# Exploring a nanobody interface with a RapZ C-terminal domain

The target is a RapZ C-terminal domain-containing protein from Actinomycetes, and the sequence shown may be just one domain of it. The binding site spans two helices and nearby loop and strand residues, mixing acidic and nonpolar side chains.

Target: MTTHSSRRQRTPLVRLISFGFLHSAPPAEAHAVFDLREHFHDPHLAPDLRALTSSNPRVREHVLATPGIGALVDAITATALAMASGPARADVVIAIGCAGGRHRAPTVAREVAERLEEVEGVDVQLDPRHITRPVVER

Starting nanobody (VHH): QVQLVESGGGLVQPGGSLRLSCVASGFTSSIRAINWFRQAPGKEREFVAGVYKGGGFTYYADSVKGRFTVSRDDAKNTVYLQMNSLKPEDTGVYYCKRGSPRRPDDLWGQGTQVTVSS

This is the structural model for those sequences.
């Protein structure tokens, strides 16, 4: 159990939505959308990893080893905190998308959520929308 | 293991000031967030203030806004809580906490007593 039984008067909620562009447009409610398709594509992804999702540690390790992903996670975290810190103390919706929504986007969203959970001044909700969808044929 | 040690507490009159320090030591990955909590006798711990690495993002409980300032010196692995305009309601044991979601047990300091009394 954590150390306090009640929340402050208003604690902003950060919703992190991961999605696949092959399955939907970005959520209309998103205040920021991070499109991972062009810059973080790995054309050499092993076939056994393609069948897995970001729930598997091997997938997460692969995604996190991609050059630039760590810096992106830090930047998204900073964006969420900046928006949450505004005078309105309003909730924040951040969408993170890749092609299928199974590997890169949900891994990045998970990492951002872990960082935000360390911050007592915000609440965090992770919504990995398309993580279980079938792999789209080429 | 990572250790958090608070210092700087004491007895002060209402309206006075204190500066608390939280020194982090250890050999694991860098600490991204440090949060201050306090606990008055017979009450649960409550959030006071926190700071994210780099020092650019700080956040405060409504009860202390404008009176307390949190800051950090990453080179010294130290977080500070400057407490001004202290009130008797601020009395309690002040703890710093690493906000690591991956820990099965919380990482807390041992606490430092702050007493605001005439």
């Amino acid at each position: 159990m954590t150390t306090h039984s009640s929340r402050r008067q208003r604690t902003p909620l950060v919703r992190l939505i991961s999605f696949g562009f092959l399955h939907s447009a970005p959520p209309a409610e998103a205040h920021a959308v991070f499109d991972l398709r062009e810059h973080f594509h790995d054309p050499h992804l092993a076939p056994d990893l393609r069948a897995l999702t970001s729930s598997n540690p091997r997938v997460r390790e692969h995604v996190l080893a991609t050059p630039g992903i760590g810096a992106l996670v830090d930047a998204i975290t900073a964006t969420a905190l900046a928006m949450a810190s505004g005078p309105a103390r309003a909730d924040v919706v951040i969408a993170i998308g890749c092609a299928g929504g199974r590997h890169r986007a949900p891994t990045v969203a998970r990492e951002v959520a872990e960082r935000l959970e360390e911050v007592e001044g915000v609440d965090v909700q992770l919504d990995p929308r398309h993580i279980t969808r079938p792999v789209v044929e080429r | 293991q990572v250790q958090l040690v608070e210092s700087g507490g004491g007895l002060v009159q209402p309206g006075g000031s204190l500066r608390l320090s939280c020194v982090a030591s250890g050999f694991t990955s860098s600490i991204r967030a440090i949060n201050w909590f306090r606990q008055a006798p017979g009450k649960e711990r409550e959030f006071v203030a926190g700071v994210y690495k780099g020092g650019g993002f700080t956040y405060y409980a409504d009860s202390v806004k404008g009176r307390f300032t949190v800051s950090r010196d990453d080179a010294k692995n130290t977080v500070y809580l400057q407490m001004n305009s202290l009130k008797p309601e601020d009395t309690g044991v002040y703890y710093c906490k690493r906000g690591s979601p991956r820990r099965p047990d919380d990482l807390w300091g041992q606490g430092t007593q702050v007493t605001v009394s005439s």

Numbering runs sequentially along each chain, without an antibody scheme. All structures, and all verdicts on whether binding rises, falls or holds, are computed rather than measured. Each design is compared with the reference, the best design so far, which is initially the starting nanobody. Substitutions are always in the binder.

## 1. Y52A

Q: Y52 in CDR2 rests against target T77, L81 and V119. What happens with alanine?

A: Predicted affinity is much lower, and no reliable pose emerges. A methyl group probably cannot cover the largely nonpolar patch that the ring spans.

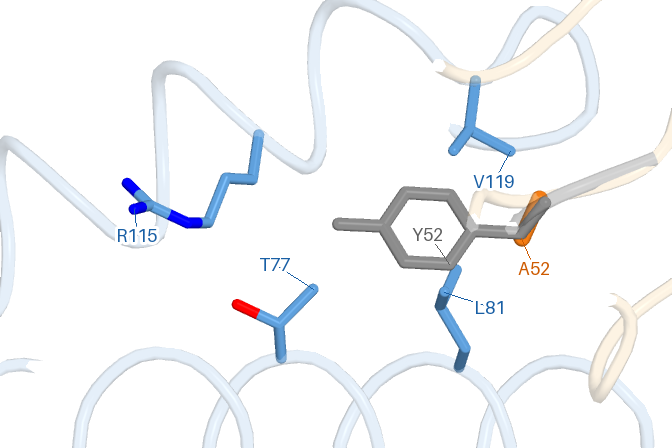
Y52A (old side chain gray, new orange) laid onto the earlier pose, with target T77, L81, R115 and V119 in blue. Throughout, dashed lines are the polar contacts of just the one model drawn; only those that persist from model to model count as bonds in the text.

## 2. Y59K

Q: Y59 in CDR2 lies against target E120 and G121. How does lysine compare?

A: It is expected to hurt, and the model cannot place the binder with confidence. Ring packing may matter more here than a positive charge near glutamate.

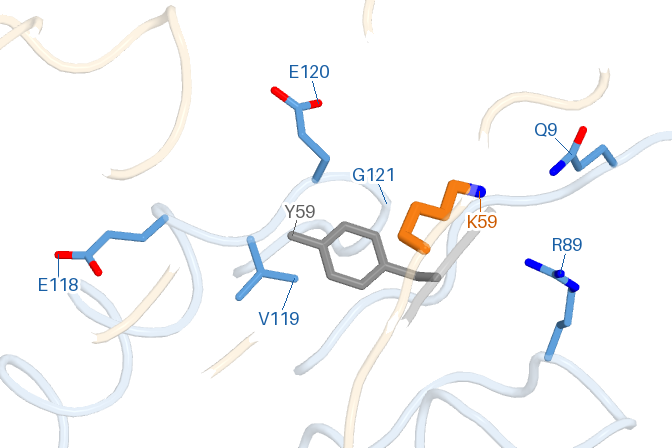
Y59K with target Q9, R89 and E118 to G121.

## 3. F57M

Q: F57 in CDR2 contacts target L81 and S85. What does methionine do there?

A: Predicted affinity falls, leaving the pose uncertain. Methionine is also nonpolar, but its flexible chain may fit this helix less well than a flat ring.

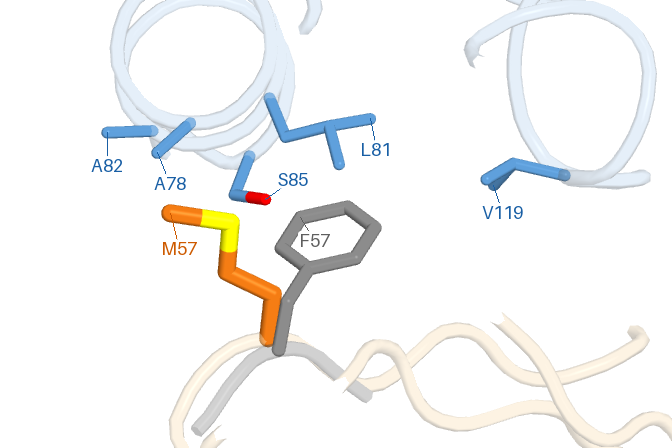
F57M with target A78, L81, A82, S85 and V119.

## 4. G99P

Q: G99 in CDR3 only grazes target E118. What is the effect of proline?

A: Predicted affinity is about the same, so the reference stays. Proline packs against target E118. In a shifted pose, binder K53 pairs with target D74 while binder Y59 leaves target G121, changes that may cancel out.

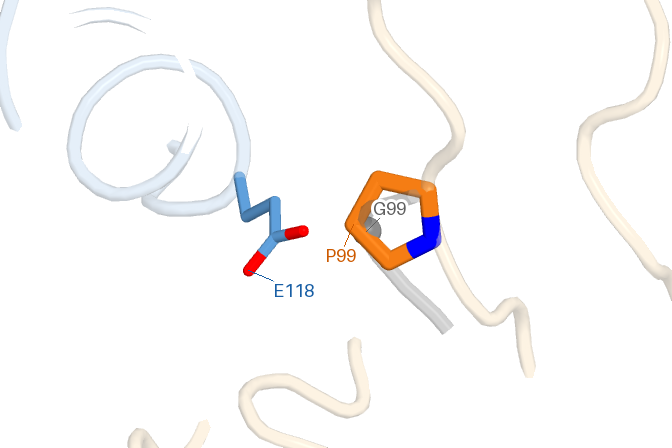
G99P with target E118.

## 5. R32K, A33F and G56D

Q: In CDR1, R32 lies against the like-charged target R115 and forms a salt bridge with target E118, which A33 also touches. G56 in CDR2 has no stable contact. How do these three substitutions fare?

A: They are expected to hurt badly, and yield no trustworthy pose. Phenylalanine may crowd the interface, or aspartate may repel the acidic surface, but neither is tested alone.

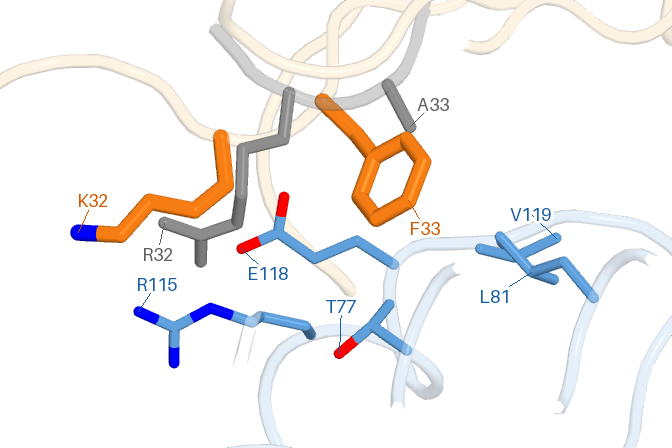
A33F and R32K with target T77, L81, R115, E118 and V119.

## 6. R32H, A33R and P101K

Q: R32 and A33 both meet target E118, while P101 in CDR3 has no lasting partner. What does this combination do?

A: Predicted affinity is lower, with no dependable pose. Placing basic residues near an acidic site appears insufficient, though the responsible substitution is unknown.

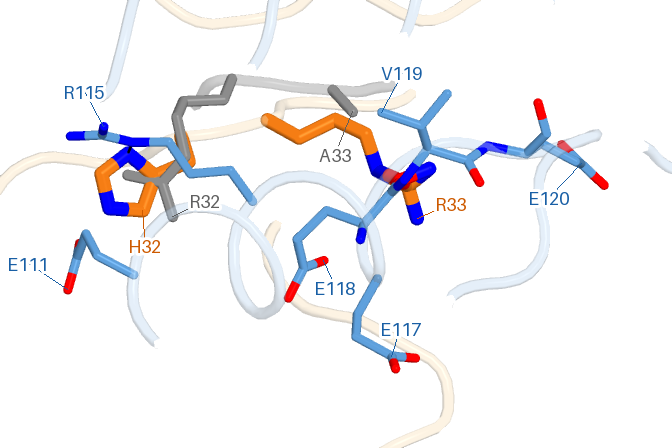
R32H and A33R with target E111, R115 and E117 to E120.

## 7. R32L

Q: R32 pairs with target E118 but sits near positive target R115. What if it becomes leucine?

A: The substitution is expected to hurt, and the pose is unresolved. Leucine removes the repulsion, but probably loses more by offering no polar group to either charged neighbor.

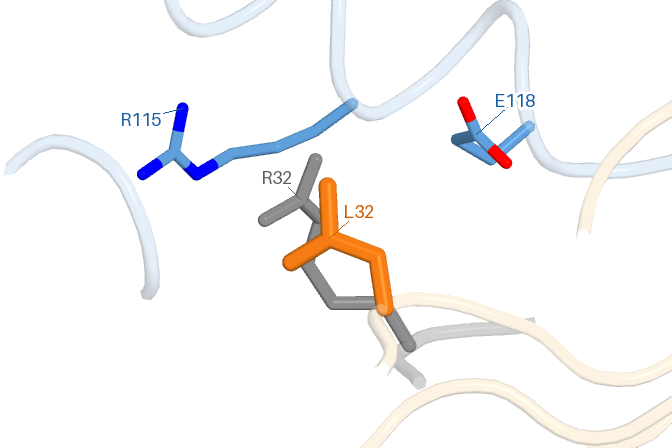
R32L with target R115 and E118.

## 8. P101S

Q: P101 makes no steady contact with the target. What follows from serine?

A: Predicted affinity is higher, and this design becomes the reference. S101 hydrogen-bonds to target E120 through both side chain and backbone. The pose shifts: binder S100 bonds to the backbone of target E117 and packs against target E118 and E120, while binder K65 leaves the like-charged target R89. Serine supplies a hydroxyl and a backbone NH that proline lacks, which likely helps CDR3 settle here.

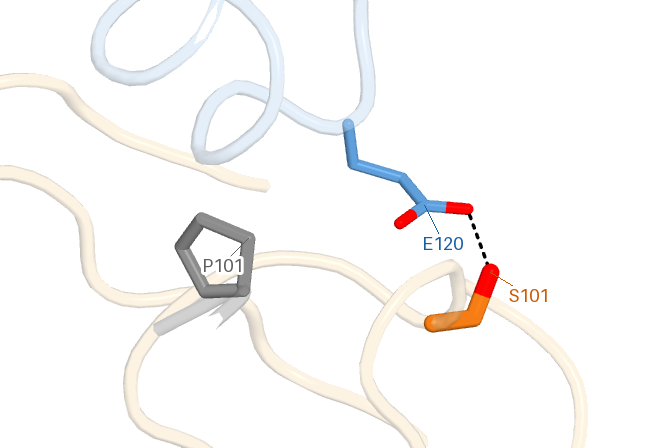
P101S with target E120, the old binder laid onto the new pose.

## 9. R102Y

Q: In the reference, CDR3's R102 forms salt bridges with target E117 and D123 and bonds to the backbone of target E117, V119 and V122. How does tyrosine perform?

A: Predicted affinity drops. Y102 merely brushes target E120, and the pose moves. A new salt bridge from binder K53 to target D74 apparently cannot replace arginine's network.

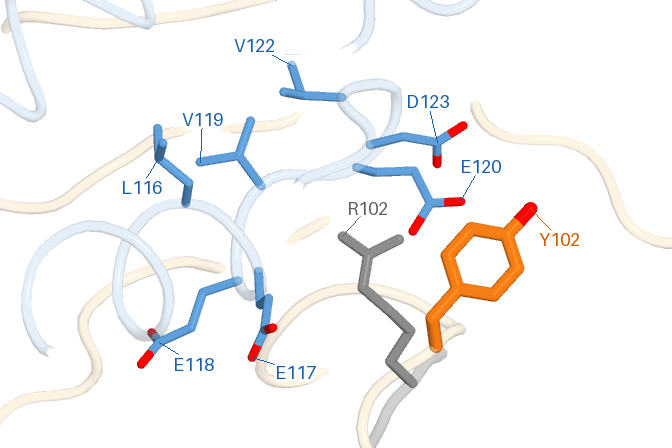
R102Y with target L116 to E120, V122 and D123.

## 10. R32Y

Q: R32 still contacts target R115 and E118. What about tyrosine here?

A: Predicted affinity is essentially unchanged, and the reference stands. Y32 packs against and hydrogen-bonds to both residues, reaching E118 through its own backbone. As the pose shifts, binder A33 and Y52 gain contacts while R102 loses some. Given the leucine result, this position may need polar reach more than charge.

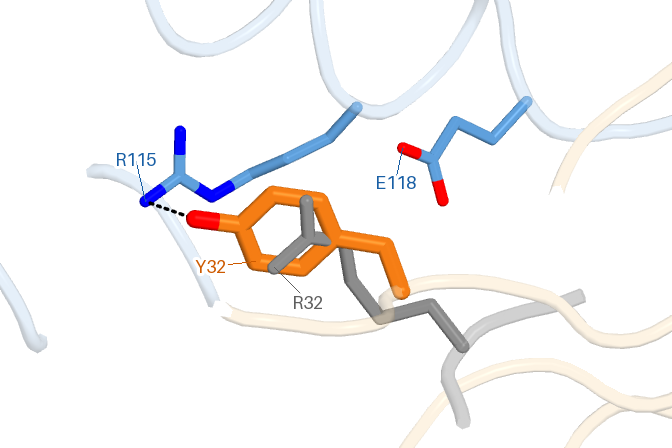
R32Y with target R115 and E118.

## 11. A33V, K53L and G56N

Q: A33 touches target E118. In CDR2, K53 has no steady partner, and G56's backbone now bonds to target S85. What do these substitutions do together?

A: They are expected to help, and all three enter the new reference. V33 packs against target E118 and V119, whereas L53 and N56 make no stable contact. In the shifted pose, binder Y52 gains target R115 and a hydrogen bond to target D74 but leaves target V119. Binder F57 leaves target S85, and binder R102 loses packing against target E117. Valine may fill space better, but the credit belongs to the set.

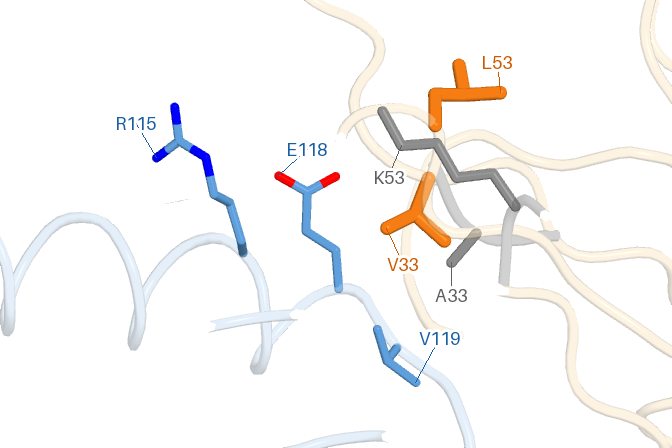
A33V and K53L with target R115, E118 and V119.

## 12. N35Y, G54H and G99H

Q: N35 in CDR1 bonds to the backbone of target E118. G54 in CDR2 and G99 lightly touch target D74 and E118, respectively. What happens with three rings?

A: Predicted affinity is far lower, and no credible pose is found. Crowding or loss of the N35 bond could be responsible.

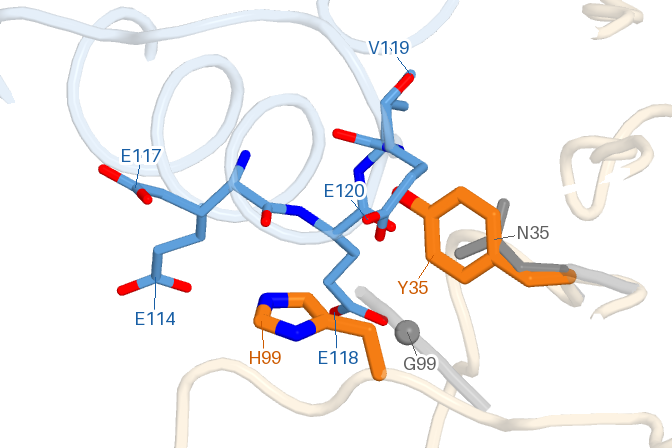
N35Y and G99H laid onto the earlier pose, with target E114 and E117 to E120.

## 13. N35R, F57N and R103K

Q: N35 holds the backbone of target E118, F57 now covers target L81 and A82, and CDR3's R103 skims target E118. How does this trio fare?

A: It is expected to hurt greatly, and the binder's placement is uncertain. Disturbing both a hydrogen bond and a nonpolar contact is a plausible cause, though the effects cannot be separated.

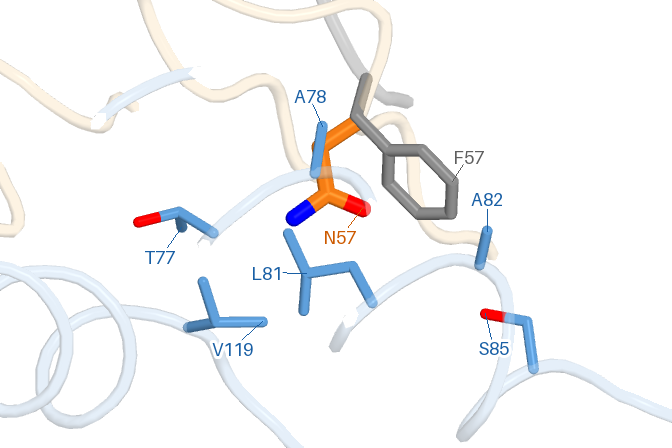
F57N laid onto the earlier pose, with target T77, A78, L81, A82, S85 and V119.

## 14. G99H

Q: G99 has only a glancing contact with target E118. What does histidine do alone?

A: Predicted affinity is lower. H99 packs against target E118 and the pose shifts. Binder S101 gains bonds to target E114 and E118, but binder S100 loses its backbone bonds to target E117 and E118. Histidine, larger than the tolerated proline, probably displaces the loop. The steeper fall in design 12 suggests its other substitutions also cost something.

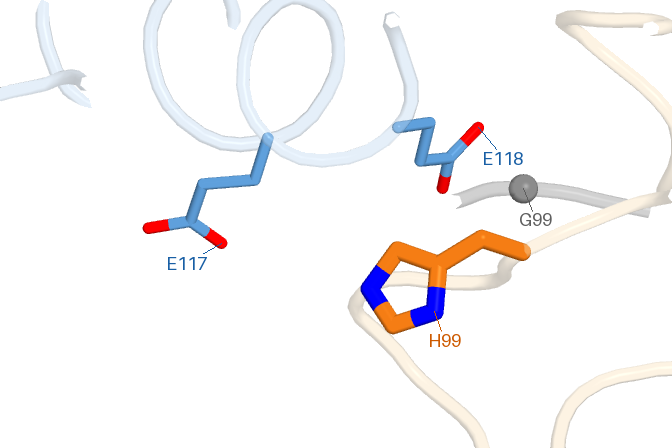
G99H with target E117 and E118.

## 15. R98Y

Q: R98 in CDR3 scarcely reaches target E118. How does tyrosine compare?

A: It is expected to hurt. Y98 has no steady target contact, and so small a contact change does not explain the result. Arginine may support the loop or complement the site's negative charge.

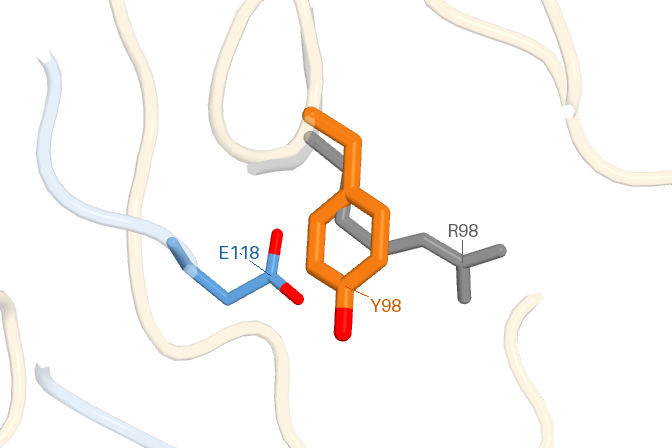
R98Y with target E118.

## 16. F57Y, Y59D and S101F

Q: F57 covers target L81 and A82, Y59 now rests on target V119, and S101 bonds to target E120. What results from changing all three?

A: Predicted affinity falls sharply, without a reliable pose. Aspartate brings negative charge toward an acidic stretch, and phenylalanine lacks serine's hydroxyl. Either could contribute, so F57Y cannot be judged by itself.

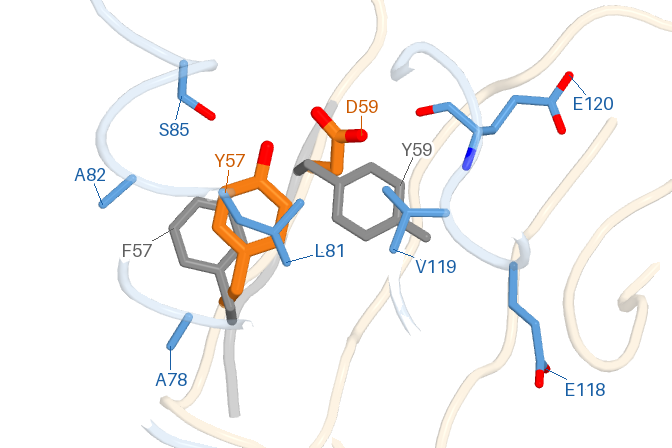
F57Y and Y59D laid onto the earlier pose, with target A78, L81, A82, S85 and E118 to E120.

## 17. V33N

Q: V33 sits against target E118 and V119. What does asparagine change?

A: Predicted affinity goes down. N33 keeps target E118 but loses target V119, suggesting that a compact nonpolar side chain suits this spot better than an amide.

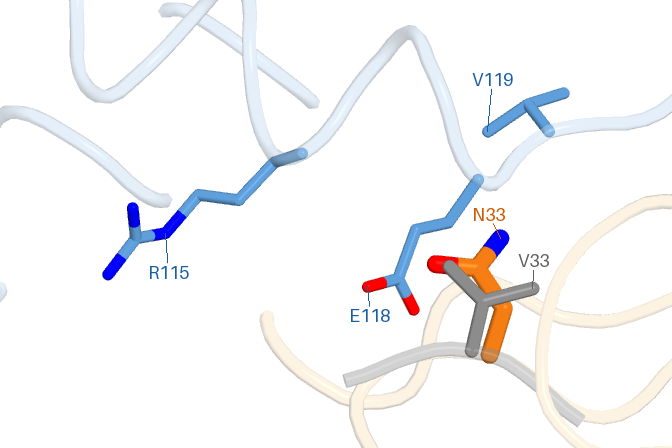
V33N with target R115, E118 and V119.

## 18. R102I

Q: R102 now forms a salt bridge with target E117 and bonds to the backbone of target E117 and V122. What happens with isoleucine?

A: The substitution is expected to hurt. I102 makes no lasting contact, and binder S100 loses its hold on target E117 and E118, although binder N35 gains packing against target E120. Arginine probably anchors the neighboring loop as well as itself.

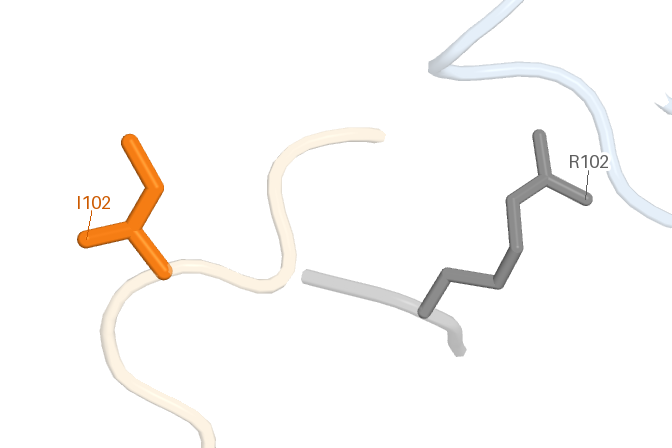
R102I, the old binder laid onto the new pose, with no target residue close enough to draw.

## What the predictions favor

Design 11 is the best overall, carrying A33V, K53L, G56N and P101S. Its predicted affinity is much higher than the starting nanobody's, and its modelled interface is moderately confident.

Final nanobody: QVQLVESGGGLVQPGGSLRLSCVASGFTSSIRVINWFRQAPGKEREFVAGVYLGGNFTYYADSVKGRFTVSRDDAKNTVYLQMNSLKPEDTGVYYCKRGSSRRPDDLWGQGTQVTVSS

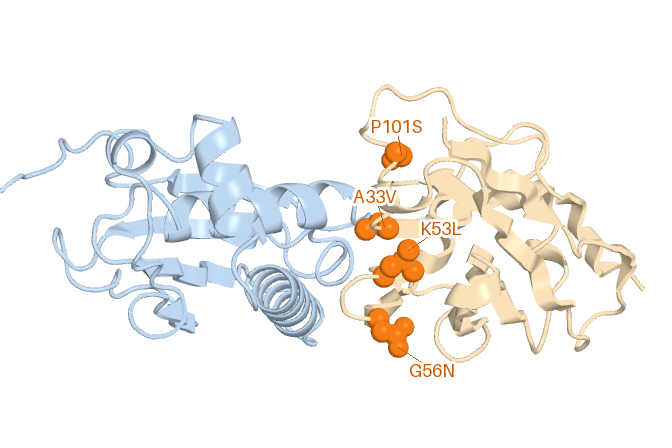
The final complex, with the target pale blue, the binder pale orange and side chains that differ from the start as orange spheres.

On the helix bearing target T77, L81 and A82, the predictions favor aromatic packing from binder Y52 and F57. Beside target V119, they favor a ring at binder position 59 and a compact nonpolar residue such as valine at 33.

Along target E117 to V122, they favor well-placed hydrogen bonds, many of them to the backbone: serine at binder position 101 and arginine at 102, with N35 and S100 contributing in the model. Binder position 32 accepts arginine or tyrosine, and 98 prefers arginine to tyrosine. Binder F37 and F47 pack against target E120 but remain untested.

The predictions argue against trading the CDR2 rings for small or flexible side chains, placing leucine at binder position 32, crowding 99 with histidine, or giving up R102. Positive charge appears most useful where it can reach specific partners, and simply adding it near this acidic site is not enough.